Q: What surface of the target does the binder cover?

A: The target is an Actinomycetota lipoprotein with a Yx(FWY)xxD motif, possibly just one domain of it. The binder, an antibody Fv, covers a short helical stretch and several neighbouring loops rich in glycine. All structures and binding effects described here are computed, and none has been measured.

Q: These are the sequences.

Target: MGTATGEYGTYLTADDGKAVYLWEGDHSGTSACSGACAGAWPPVLTDGAPHAGSGVATGQLGTVKRSDGTTQVTYAGHPLYYYAGDGSAGSTNGEGSKGFGAAWWLVAPGGTAVMEKDESPSPTDSSSSDDGGY

Starting design: VH: DVQLQESGPSLVKPSQTLSLTCSVTGDSITSDSWSWIRKFPGNRLEYMGFVRYDGRTLYNPSLKSRISITRDTSKNQYYLDLNSVTTEDTATYYCANTALDYWGQGTLVTVSA VL: DIVLTQSPATLSVTPGNSVSLSCRASQSIKNNLHWYQQKSHESPRLLIKYASMLNSGIPSRFSGSGSGTDFTLSINSVETEDFGMYFCQQQRSSIQTFGGGTKLEIK

In silico complex, binder last:
Amino acid sequence: MGTATGEYGTYLTADDGKAVYLWEGDHSGTSACSGACAGAWPPVLTDGAPHAGSGVATGQLGTVKRSDGTTQVTYAGHPLYYYAGDGSAGSTNGEGSKGFGAAWWLVAPGGTAVMEKDESPSPTDSSSSDDGGY
Amino acid sequence: DVQLQESGPSLVKPSQTLSLTCSVTGDSITSDSWSWIRKFPGNRLEYMGFVRYDGRTLYNPSLKSRISITRDTSKNQYYLDLNSVTTEDTATYYCANTALDYWGQGTLVTVSA
Amino acid sequence: DIVLTQSPATLSVTPGNSVSLSCRASQSIKNNLHWYQQKSHESPRLLIKYASMLNSGIPSRFSGSGSGTDFTLSINSVETEDFGMYFCQQQRSSIQTFGGGTKLEIK
């Protein structure tokens, strides 16, 4: 695990330099993204203890077992995901997505979400909070 | 291979409830999220909503008071109920996974007196 | 809601020529723009995902470009089986939306 700095600030990366994301649909440290969700947001998987590179707090790294028996890396209790729309290191196309009913964010080295600066709500939010997407 | 098949009536009278079934084979419906989409005469596509793998639903606000999507995991089926239909609900209805990479063949439902 | 506007509504082309179809989003969807083809009496078929990624099994004469709000589907050397409807679709927001479609027809 490493870090990079982009237009949203400093964020976590996997060992190949690709951005990783947390999902607000994950509750209590569980990994709930499966099926089509995991196709669009592949989990960051590990066979053993995850390794912290420069700028990553080793004590924040952990793992969670997914329902399919695979083991996913966590940071500050957040299961970590790639985004299928990110083709290379430096891409952060997943930031601020509302896919599958909850927001997706880059992860700061301190363990919190990196919020998109120009995120704004819909001006016509008269409906319920059904903001699900891909 | 995942396969989806819509079934239900081809003709529904105004003010009635349109009820459709999607039968899924090749995967468990609890392992994915499942959608309903319709295509109106004139080729306009409308995303209606989905039922998520955990049973939670999200609906297009334009349909929210009339739509219900449910599932039966023991039959590996999910369902569309659209209440109080009018002739403007005449369309071809498709089931699909929420990624929209597996689609059923579609079923034409006509709303007519 | 994120509105997708496709243009032109109809595009007439002689087989062998190349065409470009436009899709414009009402706000940034980054690269979360996907292209579908639908021929008469068939289900939609995914061509391009994430603006530019060619779906498996799709001929290389199809390509996509764009990011943010402006997107293009290009078909190099149109073949007779390419005629039909083309839709763009976004999945960045909670409820997915489709463009109004472009009909590609023989000139």
């Amino acid at each position: 695990m490493g870090t990079a700095t982009g237009e949203y600030g400093t964020y976590l990366t996997a060992d190949d330099g690709k951005a990783v994301y947390l999902w607000e649909g994950d509750h209590s440290g569980t990994s709930a993204c499966s099926g089509a969700c995991a196709g669009a947001w592949p989990p960051v998987l590990t066979d053993g203890a995850p390794h912290a590179g420069s700028g990553v707090a080793t004590g924040q790294l952990g793992t969670v077992k997914r329902s399919d028996g695979t083991t996913q890396v966590t940071y500050a209790g957040h299961p970590l995901y790639y985004y299928a729309g990110d083709g290379s290191a430096g891409s952060t196309n997943g930031e601020g997505s509302k896919g599958f009913g909850a927001a997706w964010w880059l992860v700061a080295p301190g363990g919190t979400a990196v919020m998109e600066k120009d995120e704004s709500p819909s001006p016509t939010d008269s409906s319920s909070s059904d903001d699900g997407g891909y | 291979d995942v396969q989806l098949q819509e079934s239900g009536p081809s003709l529904v009278k105004p003010s009635q409830t349109l009820s459709l079934t999607c039968s899924v084979t090749g995967d468990s419906i609890t392992s994915d999220s499942w959608s309903w989409i319709r295509k109106f005469p004139g080729n306009r596509l409308e995303y209606m909503g989905f039922v998520r793998y955990d049973g939670r639903t999200l609906y297009n606000p334009s349909l929210k008071s009339r739509i219900s999507i449910t599932r039966d995991t023991s039959k590996n089926q999910y369902y569309l109920d659209l209440n109080s239909v009018t002739t403007e609900d005449t369309a071809t209805y498709y089931c699909a996974n929420t990624a929209l990479d597996y689609w059923g063949q579609g079923t034409l439902v006509t709303v007519s007196a | 809601d994120i509105v997708l506007t496709q243009s032109p509504a109809t595009l007439s082309v002689t087989p062998g020529n190349s065409v470009s179809l436009s899709c414009r989003a009402s706000q940034s969807i980054k690269n979360n723009l996907h292209w579908y083809q639908q021929k008469s009496h068939e289900s939609p078929r995914l061509l391009i995902k994430y603006a530019s990624m060619l779906n498996s099994g799709i001929p290389s004469r199809f390509s996509g470009s764009g990011s943010g709000t402006d997107f293009t589907l290009s078909i190099n050397s149109v073949e007779t089986e390419d005629f039909g409807m083309y839709f763009c679709q976004q999945q960045r927001s909670s409820i997915q939306t489709f463009g109004g479609g472009t009909k590609l027809e023989i000139k």

How do they meet?

A: Numbering is sequential along each chain. HC and LC mark the binder's heavy and light chains, and unmarked residues belong to the target. The HC reaches Ala32, Gly35, Ala36 and Phe100. The LC covers Tyr83 to Gly85 and part of the loop from Asn93 to Lys98, and it forms salt bridges with Glu116. This is the initial working design, against which a mutant is compared until a better one replaces it.

Q: What does LC Ser94→Thr do?

A: It is predicted to be neutral and is not kept. Both side chains only graze Lys98, so the added methyl group has little to engage. The pose shifts and LC Asn32 gains a hydrogen bond to Tyr83, without net benefit.

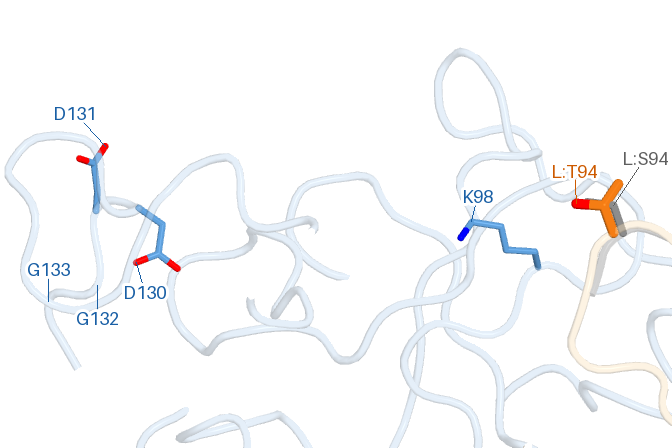
LC Ser94→Thr near Lys98 and Asp130 to Gly133, with the old side chain gray, the new one orange and target residues blue. These views use one predicted model apiece and draw its polar contacts as dashes; a bond that most other predictions lack is treated as absent in the text.

Q: How about LC Tyr50→Trp?

A: The prediction is strongly deleterious, so tyrosine stays. Its ring lies against Tyr83, Ala84 and Gly85, whereas the mutant has no reliable pose. The larger indole may be awkward in this setting, but there are no new contacts to confirm that.

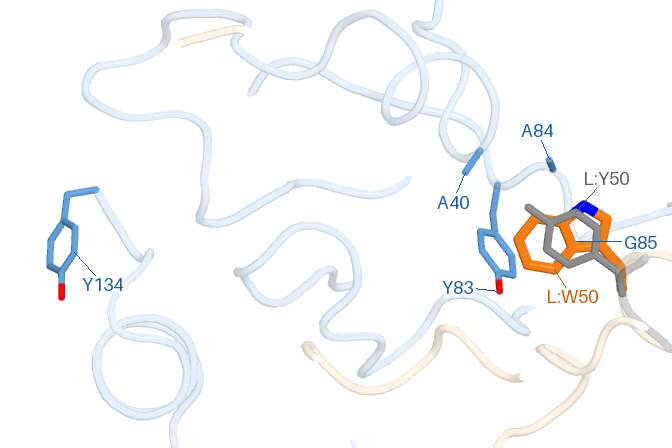
LC Tyr50→Trp with Ala40, Tyr83, Ala84 and Gly85.

Q: And LC Tyr50→Asp?

A: This is also predicted to be strongly deleterious and is dropped. The model cannot place the binder with confidence. A short, charged side chain is probably a poor substitute for a broad ring over Tyr83 to Gly85, since it covers less surface and is costly to take out of water.

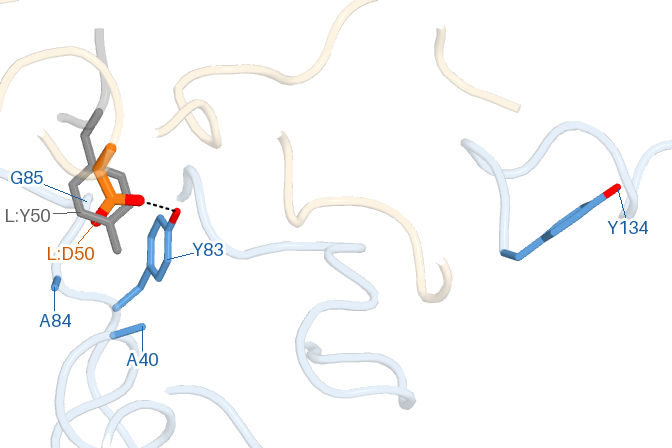
LC Tyr50→Asp with Ala40, Tyr83, Ala84 and Gly85.

Q: What comes of HC Leu58→Asn + LC Asn31→Phe + LC Ser94→Tyr?

A: The set is predicted to be strongly deleterious and is discarded. No dependable pose emerges. HC Leu58 and LC Ser94 make only glancing contacts, but LC Asn31 hydrogen-bonds to the Gly85 backbone and rests against Asn93. A phenylalanine side chain cannot make that bond, which makes it a suspect, although the three effects cannot be separated.

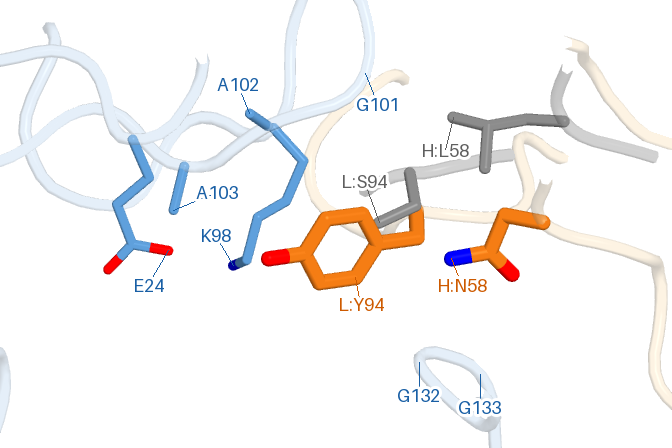
LC Ser94→Tyr and HC Leu58→Asn with nearby target residues, including Lys98 and Gly101 to Ala103.

Q: What about HC Ser33→Glu?

A: This mutation is predicted to be beneficial, and the mutant becomes the working design. Serine has no consistent contact with the target. With a shift in pose, glutamate hydrogen-bonds to the backbone of Ala36 and Cys37. Backbone NH groups at the start of a helix often lack partners, and a carboxylate long enough to reach them is a natural match, which may explain the gain.

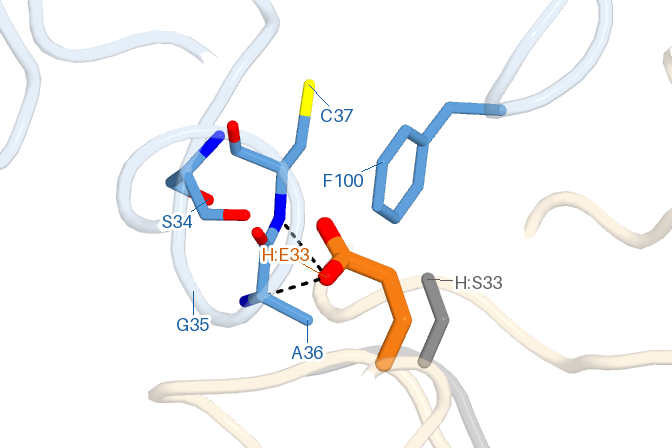
HC Ser33→Glu with Ser34 to Cys37 and Phe100.

Q: How does LC Ser94→Glu fare?

A: Its predicted effect is neutral, so serine remains. In the current pose, LC Ser94 shares a backbone-to-backbone hydrogen bond with Lys98. Glutamate gives that up and settles against Gly101, apparently an even trade.

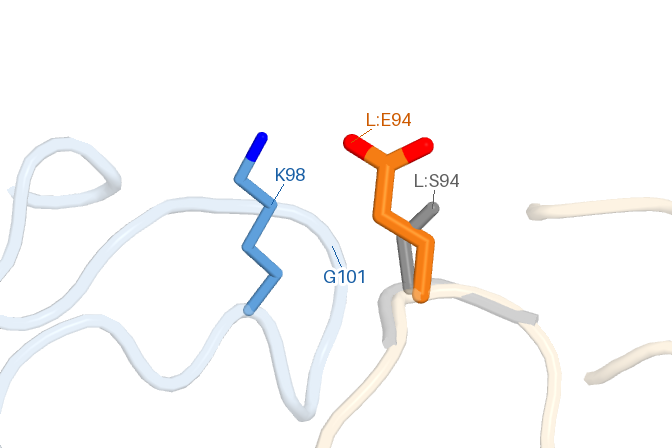
LC Ser94→Glu with Lys98 and Gly101.

Q: What happens with HC Asp32→Leu?

A: It is predicted to be strongly deleterious and is rejected. Aspartate sits against Gly35 and Ala36 and hydrogen-bonds to the Ala36 backbone, while the mutant has no trustworthy pose. Leucine is similarly branched but has no polar atoms in its side chain, suggesting that this spot needs a hydrogen-bond partner.

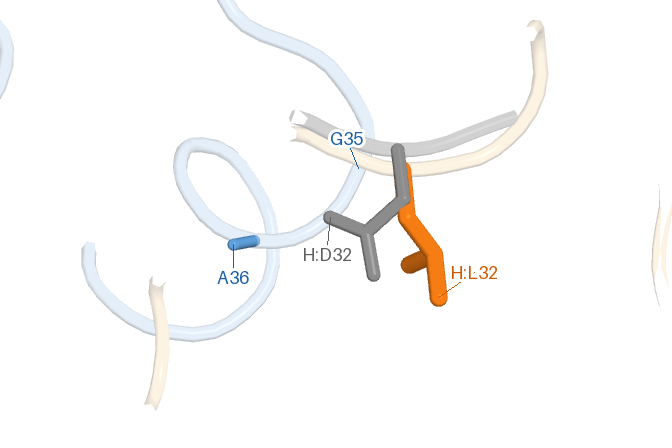
HC Asp32→Leu, overlaid on the earlier pose, with Gly35 and Ala36.

Q: And LC Ser94→Gly?

A: Glycine is predicted to be deleterious and is not adopted. The backbone bond to Lys98 gives way to a faint contact. Glutamate loses that bond too, but gains packing on Gly101. Glycine offers no such compensation and may also loosen the loop.

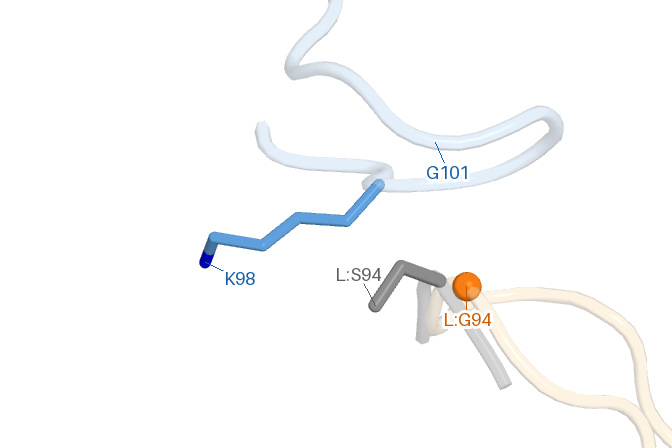
LC Ser94→Gly with Lys98 and Gly101.

Q: What does LC Gln91→Tyr do?

A: The change is predicted to be strongly deleterious, and it is set aside. Glutamine only brushes Ser97, Gly99 and Phe100, yet the tyrosine mutant cannot be docked reliably. Lost contacts hardly explain this. The ring may crowd the interface or disturb the binder's own loop.

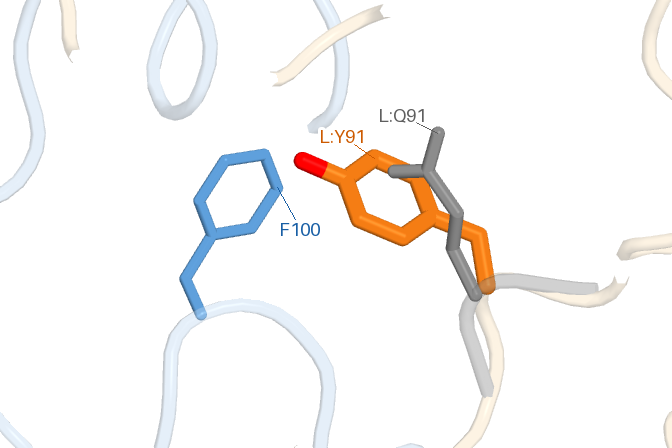
LC Gln91→Tyr, overlaid on the earlier pose, with Phe100.

Q: What about HC Glu33→Val + HC Thr98→Ala + LC Lys30→Ser + LC Met53→Thr?

A: Together they are predicted to be strongly deleterious, and none is kept. The pose becomes uncertain. All four original residues contact the target: HC Glu33 bonds to the helix backbone, HC Thr98 lies against Phe100, LC Met53 covers Gly85, and LC Lys30 engages Tyr8, Asn93 and Glu116. Every replacement is smaller and two remove a charge, so several losses may add up.

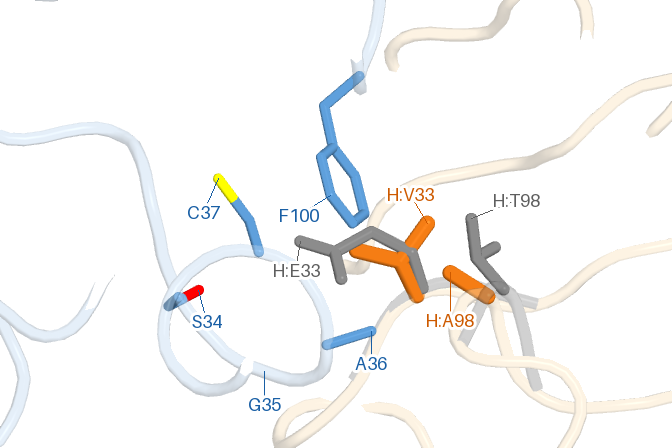
HC Glu33→Val and HC Thr98→Ala, overlaid on the earlier pose, with Ser34 to Cys37 and Phe100.

Q: How does HC Ala99→Asn + LC Gln91→Glu + LC Arg92→Phe turn out?

A: This combination is predicted to be beneficial and becomes the working design. Where HC Ala99 scarcely reaches Ala36, asparagine packs against it and hydrogen-bonds to its backbone. LC Glu91 makes the same light contacts as glutamine.

At LC position 92, phenylalanine gives up arginine's salt bridge to Glu116 and its bonds to the Asn93 and Glu95 backbone. It lies across Gly96 and Ser97, adds a bond from its own backbone to Ser97, and keeps the backbone pairing with Lys98 and Gly99. Elsewhere, HC Glu33 loses its bond to Cys37. The new helix contact and ring packing plausibly outweigh these losses, but no single mutation can be credited.

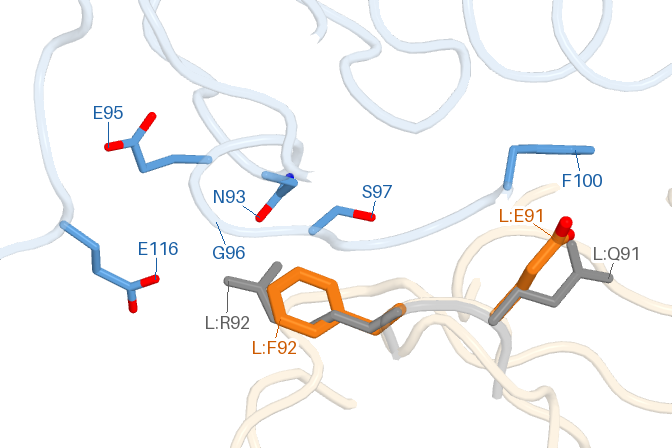
LC Arg92→Phe and LC Gln91→Glu with Asn93, Glu95 to Ser97, Phe100 and Glu116.

Q: What is the effect of HC Tyr53→Pro?

A: Proline is predicted to be beneficial and joins the working design. Tyrosine bonds to the Ala32 backbone and packs against Ala32 and Ser34, whereas proline only skims Ser34. However, HC Glu33 gains hydrogen bonds to the backbone of Ala36 and Cys37. The benefit may therefore be indirect, with a smaller, stiffer residue letting the glutamate seat better on the helix.

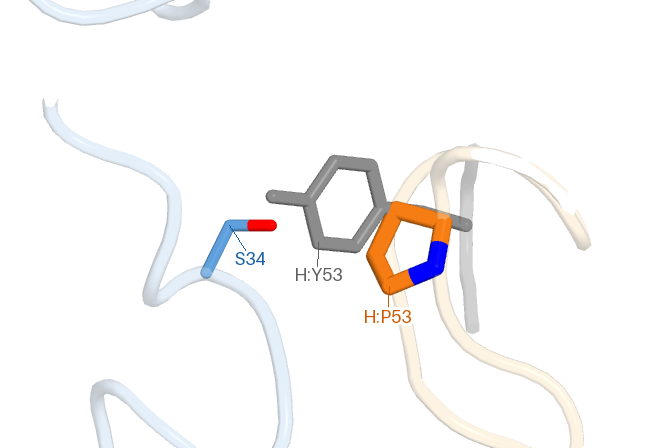
HC Tyr53→Pro with Ser34, the earlier binder overlaid on the new pose.

Q: And LC Phe92→Asn?

A: A deleterious effect is predicted, so phenylalanine stays. Asparagine keeps the packing on Ser97 and the backbone bond to Lys98, but loses the Gly96 contact and the bonds to Ser97 and Gly99. LC Ser94 also loses its bond to Lys98. This suggests that a large side chain here helps hold the two loops together.

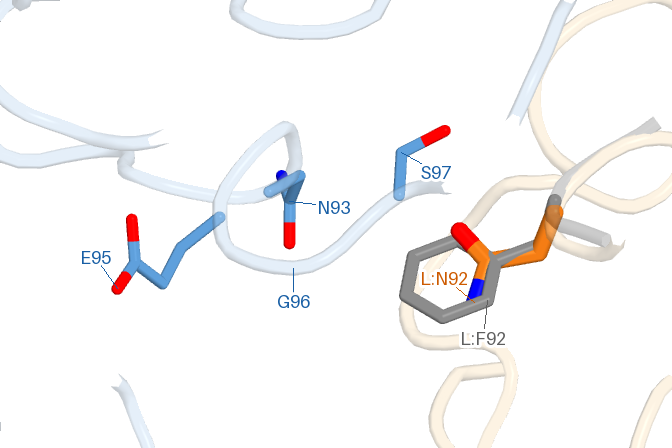
LC Phe92→Asn with Asn93 and Glu95 to Ser97.

Q: What comes of HC Ser31→Lys + HC Asp32→Glu + HC Arg56→Thr + LC Ser94→Glu?

A: The four are predicted to be beneficial as a group, and all enter the working design. HC Glu32 preserves aspartate's packing on Gly35 and Ala36 and its bond to the Ala36 backbone. HC Lys31 grazes Ser34 as well as Gly35, and HC Thr56 drops arginine's marginal contacts with His27 and Tyr134. LC Glu94 again trades the Lys98 bond for packing on Gly101, which was neutral alone in an earlier design. These modest differences do not clearly explain the gain.

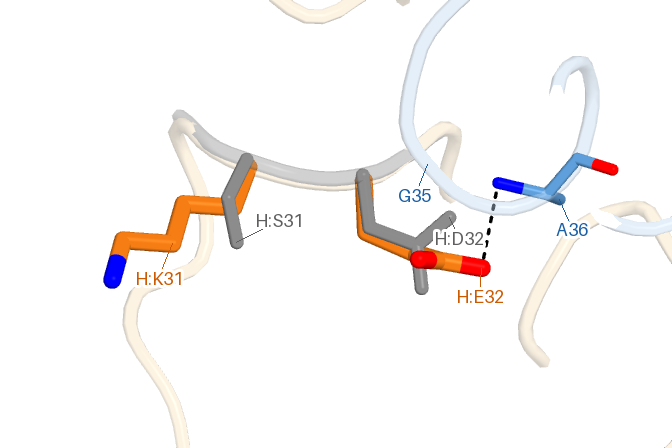
HC Asp32→Glu and HC Ser31→Lys with Gly35 and Ala36.

Q: How about HC Glu33→Ile + LC Lys30→Glu + LC Asn31→Ser?

A: This mutant is predicted to be strongly deleterious and is discarded. It has no convincing pose. Isoleucine cannot reproduce the bonds from HC Glu33 to Ala36 and Cys37. Reversing the charge of LC Lys30 could turn its salt bridge with Glu116 into repulsion. Serine may be too short to bond to both Tyr83 and Gly85, as LC Asn31 now does. Any of these could contribute.

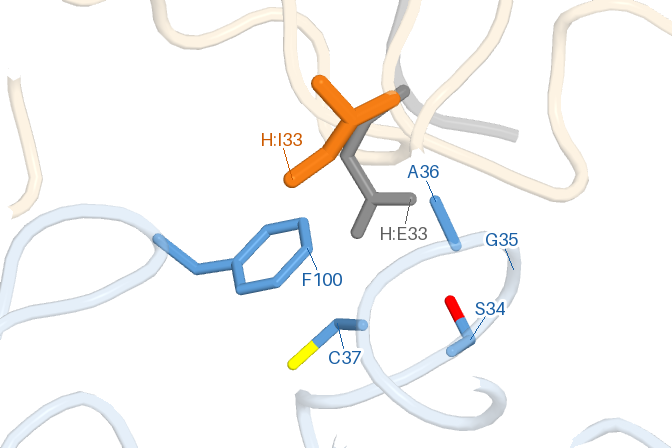
HC Glu33→Ile, overlaid on the earlier pose, with Ser34 to Cys37 and Phe100.

Q: What does LC Asn32→Thr + LC Phe92→Val + LC Ser93→Trp do?

A: The predicted result is strongly deleterious, leaving the working design unchanged. LC Thr32 retains the hydrogen bond to Tyr83, although neighbouring LC Asn31 loses its own. LC Val92 keeps the backbone bond to Lys98 but no longer covers Gly96 and Ser97. LC Trp93, like serine, hardly meets Lys98 and Gly99. The lost ring packing echoes the asparagine mutant at LC position 92, though its share of the damage is unknown.

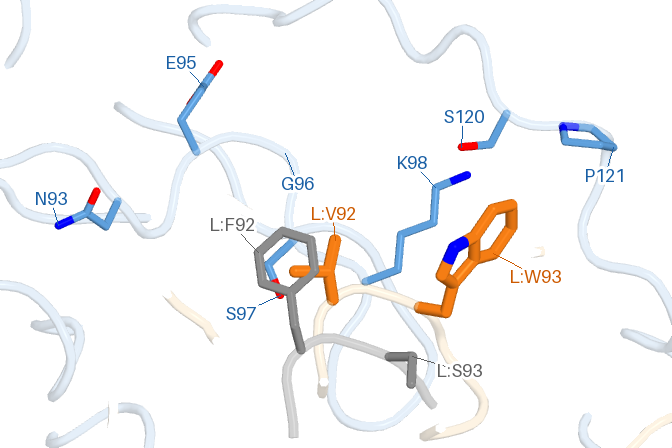
LC Phe92→Val and LC Ser93→Trp with Asn93, Glu95 to Lys98, Ser120 and Pro121.

Q: And HC Glu32→Asp + HC Leu58→Met + LC Asn31→Thr + LC Tyr50→Trp?

A: The combination is predicted to be deleterious and is not carried forward. HC Met58 packs on Gly101, which leucine only grazes, and LC Trp50 adds Ala40 to tyrosine's contacts, so tryptophan can be accommodated in this setting. Against that, HC Asp32 keeps its bond to Ala36 but loses the packing there, and LC Thr31 keeps the Gly85 bond but loses Tyr83 and Asn93. The salt bridge from LC Lys30 to Glu116 and the contact of LC Met53 with Gly85 also disappear. The added packing seems not to repay these losses.

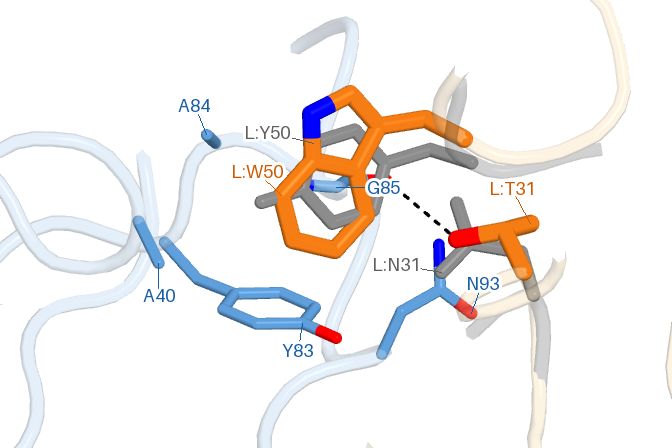
LC Tyr50→Trp and LC Asn31→Thr with Ala40, Tyr83 to Gly85 and Asn93.

Q: Which design is best overall?

A: It is the working design carrying HC Ser31→Lys + HC Asp32→Glu + HC Ser33→Glu + HC Tyr53→Pro + HC Arg56→Thr + HC Ala99→Asn + LC Gln91→Glu + LC Arg92→Phe + LC Ser94→Glu. It is predicted to bind far better than the starting design, and its interface is modelled with confidence.

Final design: VH: DVQLQESGPSLVKPSQTLSLTCSVTGDSITKEEWSWIRKFPGNRLEYMGFVRPDGTTLYNPSLKSRISITRDTSKNQYYLDLNSVTTEDTATYYCANTNLDYWGQGTLVTVSA VL: DIVLTQSPATLSVTPGNSVSLSCRASQSIKNNLHWYQQKSHESPRLLIKYASMLNSGIPSRFSGSGSGTDFTLSINSVETEDFGMYFCQQEFSEIQTFGGGTKLEIK

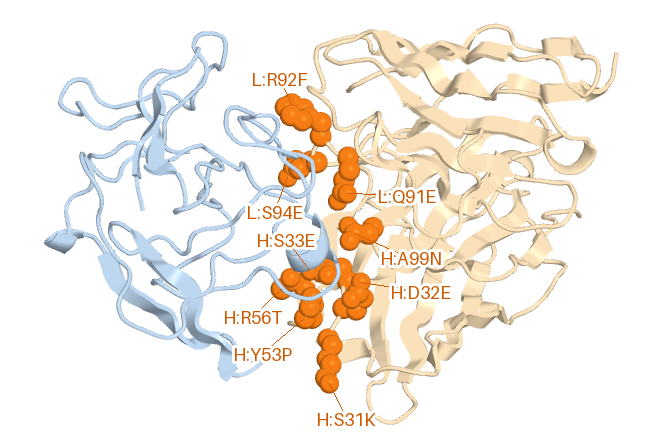
The whole final complex, with the target pale blue, the binder pale orange and side chains that differ from the start shown as orange spheres.

Q: What does this target want from a binder?

A: The predictions favor polar partners for the backbone of Ala36 and Cys37: an acidic side chain at HC position 32, glutamate at HC position 33 and, with less direct evidence, asparagine at HC position 99. Proline is preferred to tyrosine at HC position 53. Nearby, HC Phe50 and HC Thr98 pack against Phe100, while HC Arg52 bonds to its backbone.

On the loops, they favor broad rings over small residues, with LC Tyr50 on Tyr83 to Gly85 and LC Phe92 on Gly96 and Ser97. The best design also retains LC Lys30 opposite Glu116, LC Asn31 and LC Asn32 bonding to Tyr83, and LC Met53 on Gly85. LC position 94 tolerates serine, threonine or glutamate.

The predictions argue against leucine at HC position 32, aspartate or tryptophan at LC position 50, tyrosine at LC position 91, smaller side chains at LC position 92 and glycine at LC position 94. Hydrophobic replacements for HC Glu33 and changes to LC Lys30 or LC Asn31 also look risky, though that evidence comes only from combined mutations.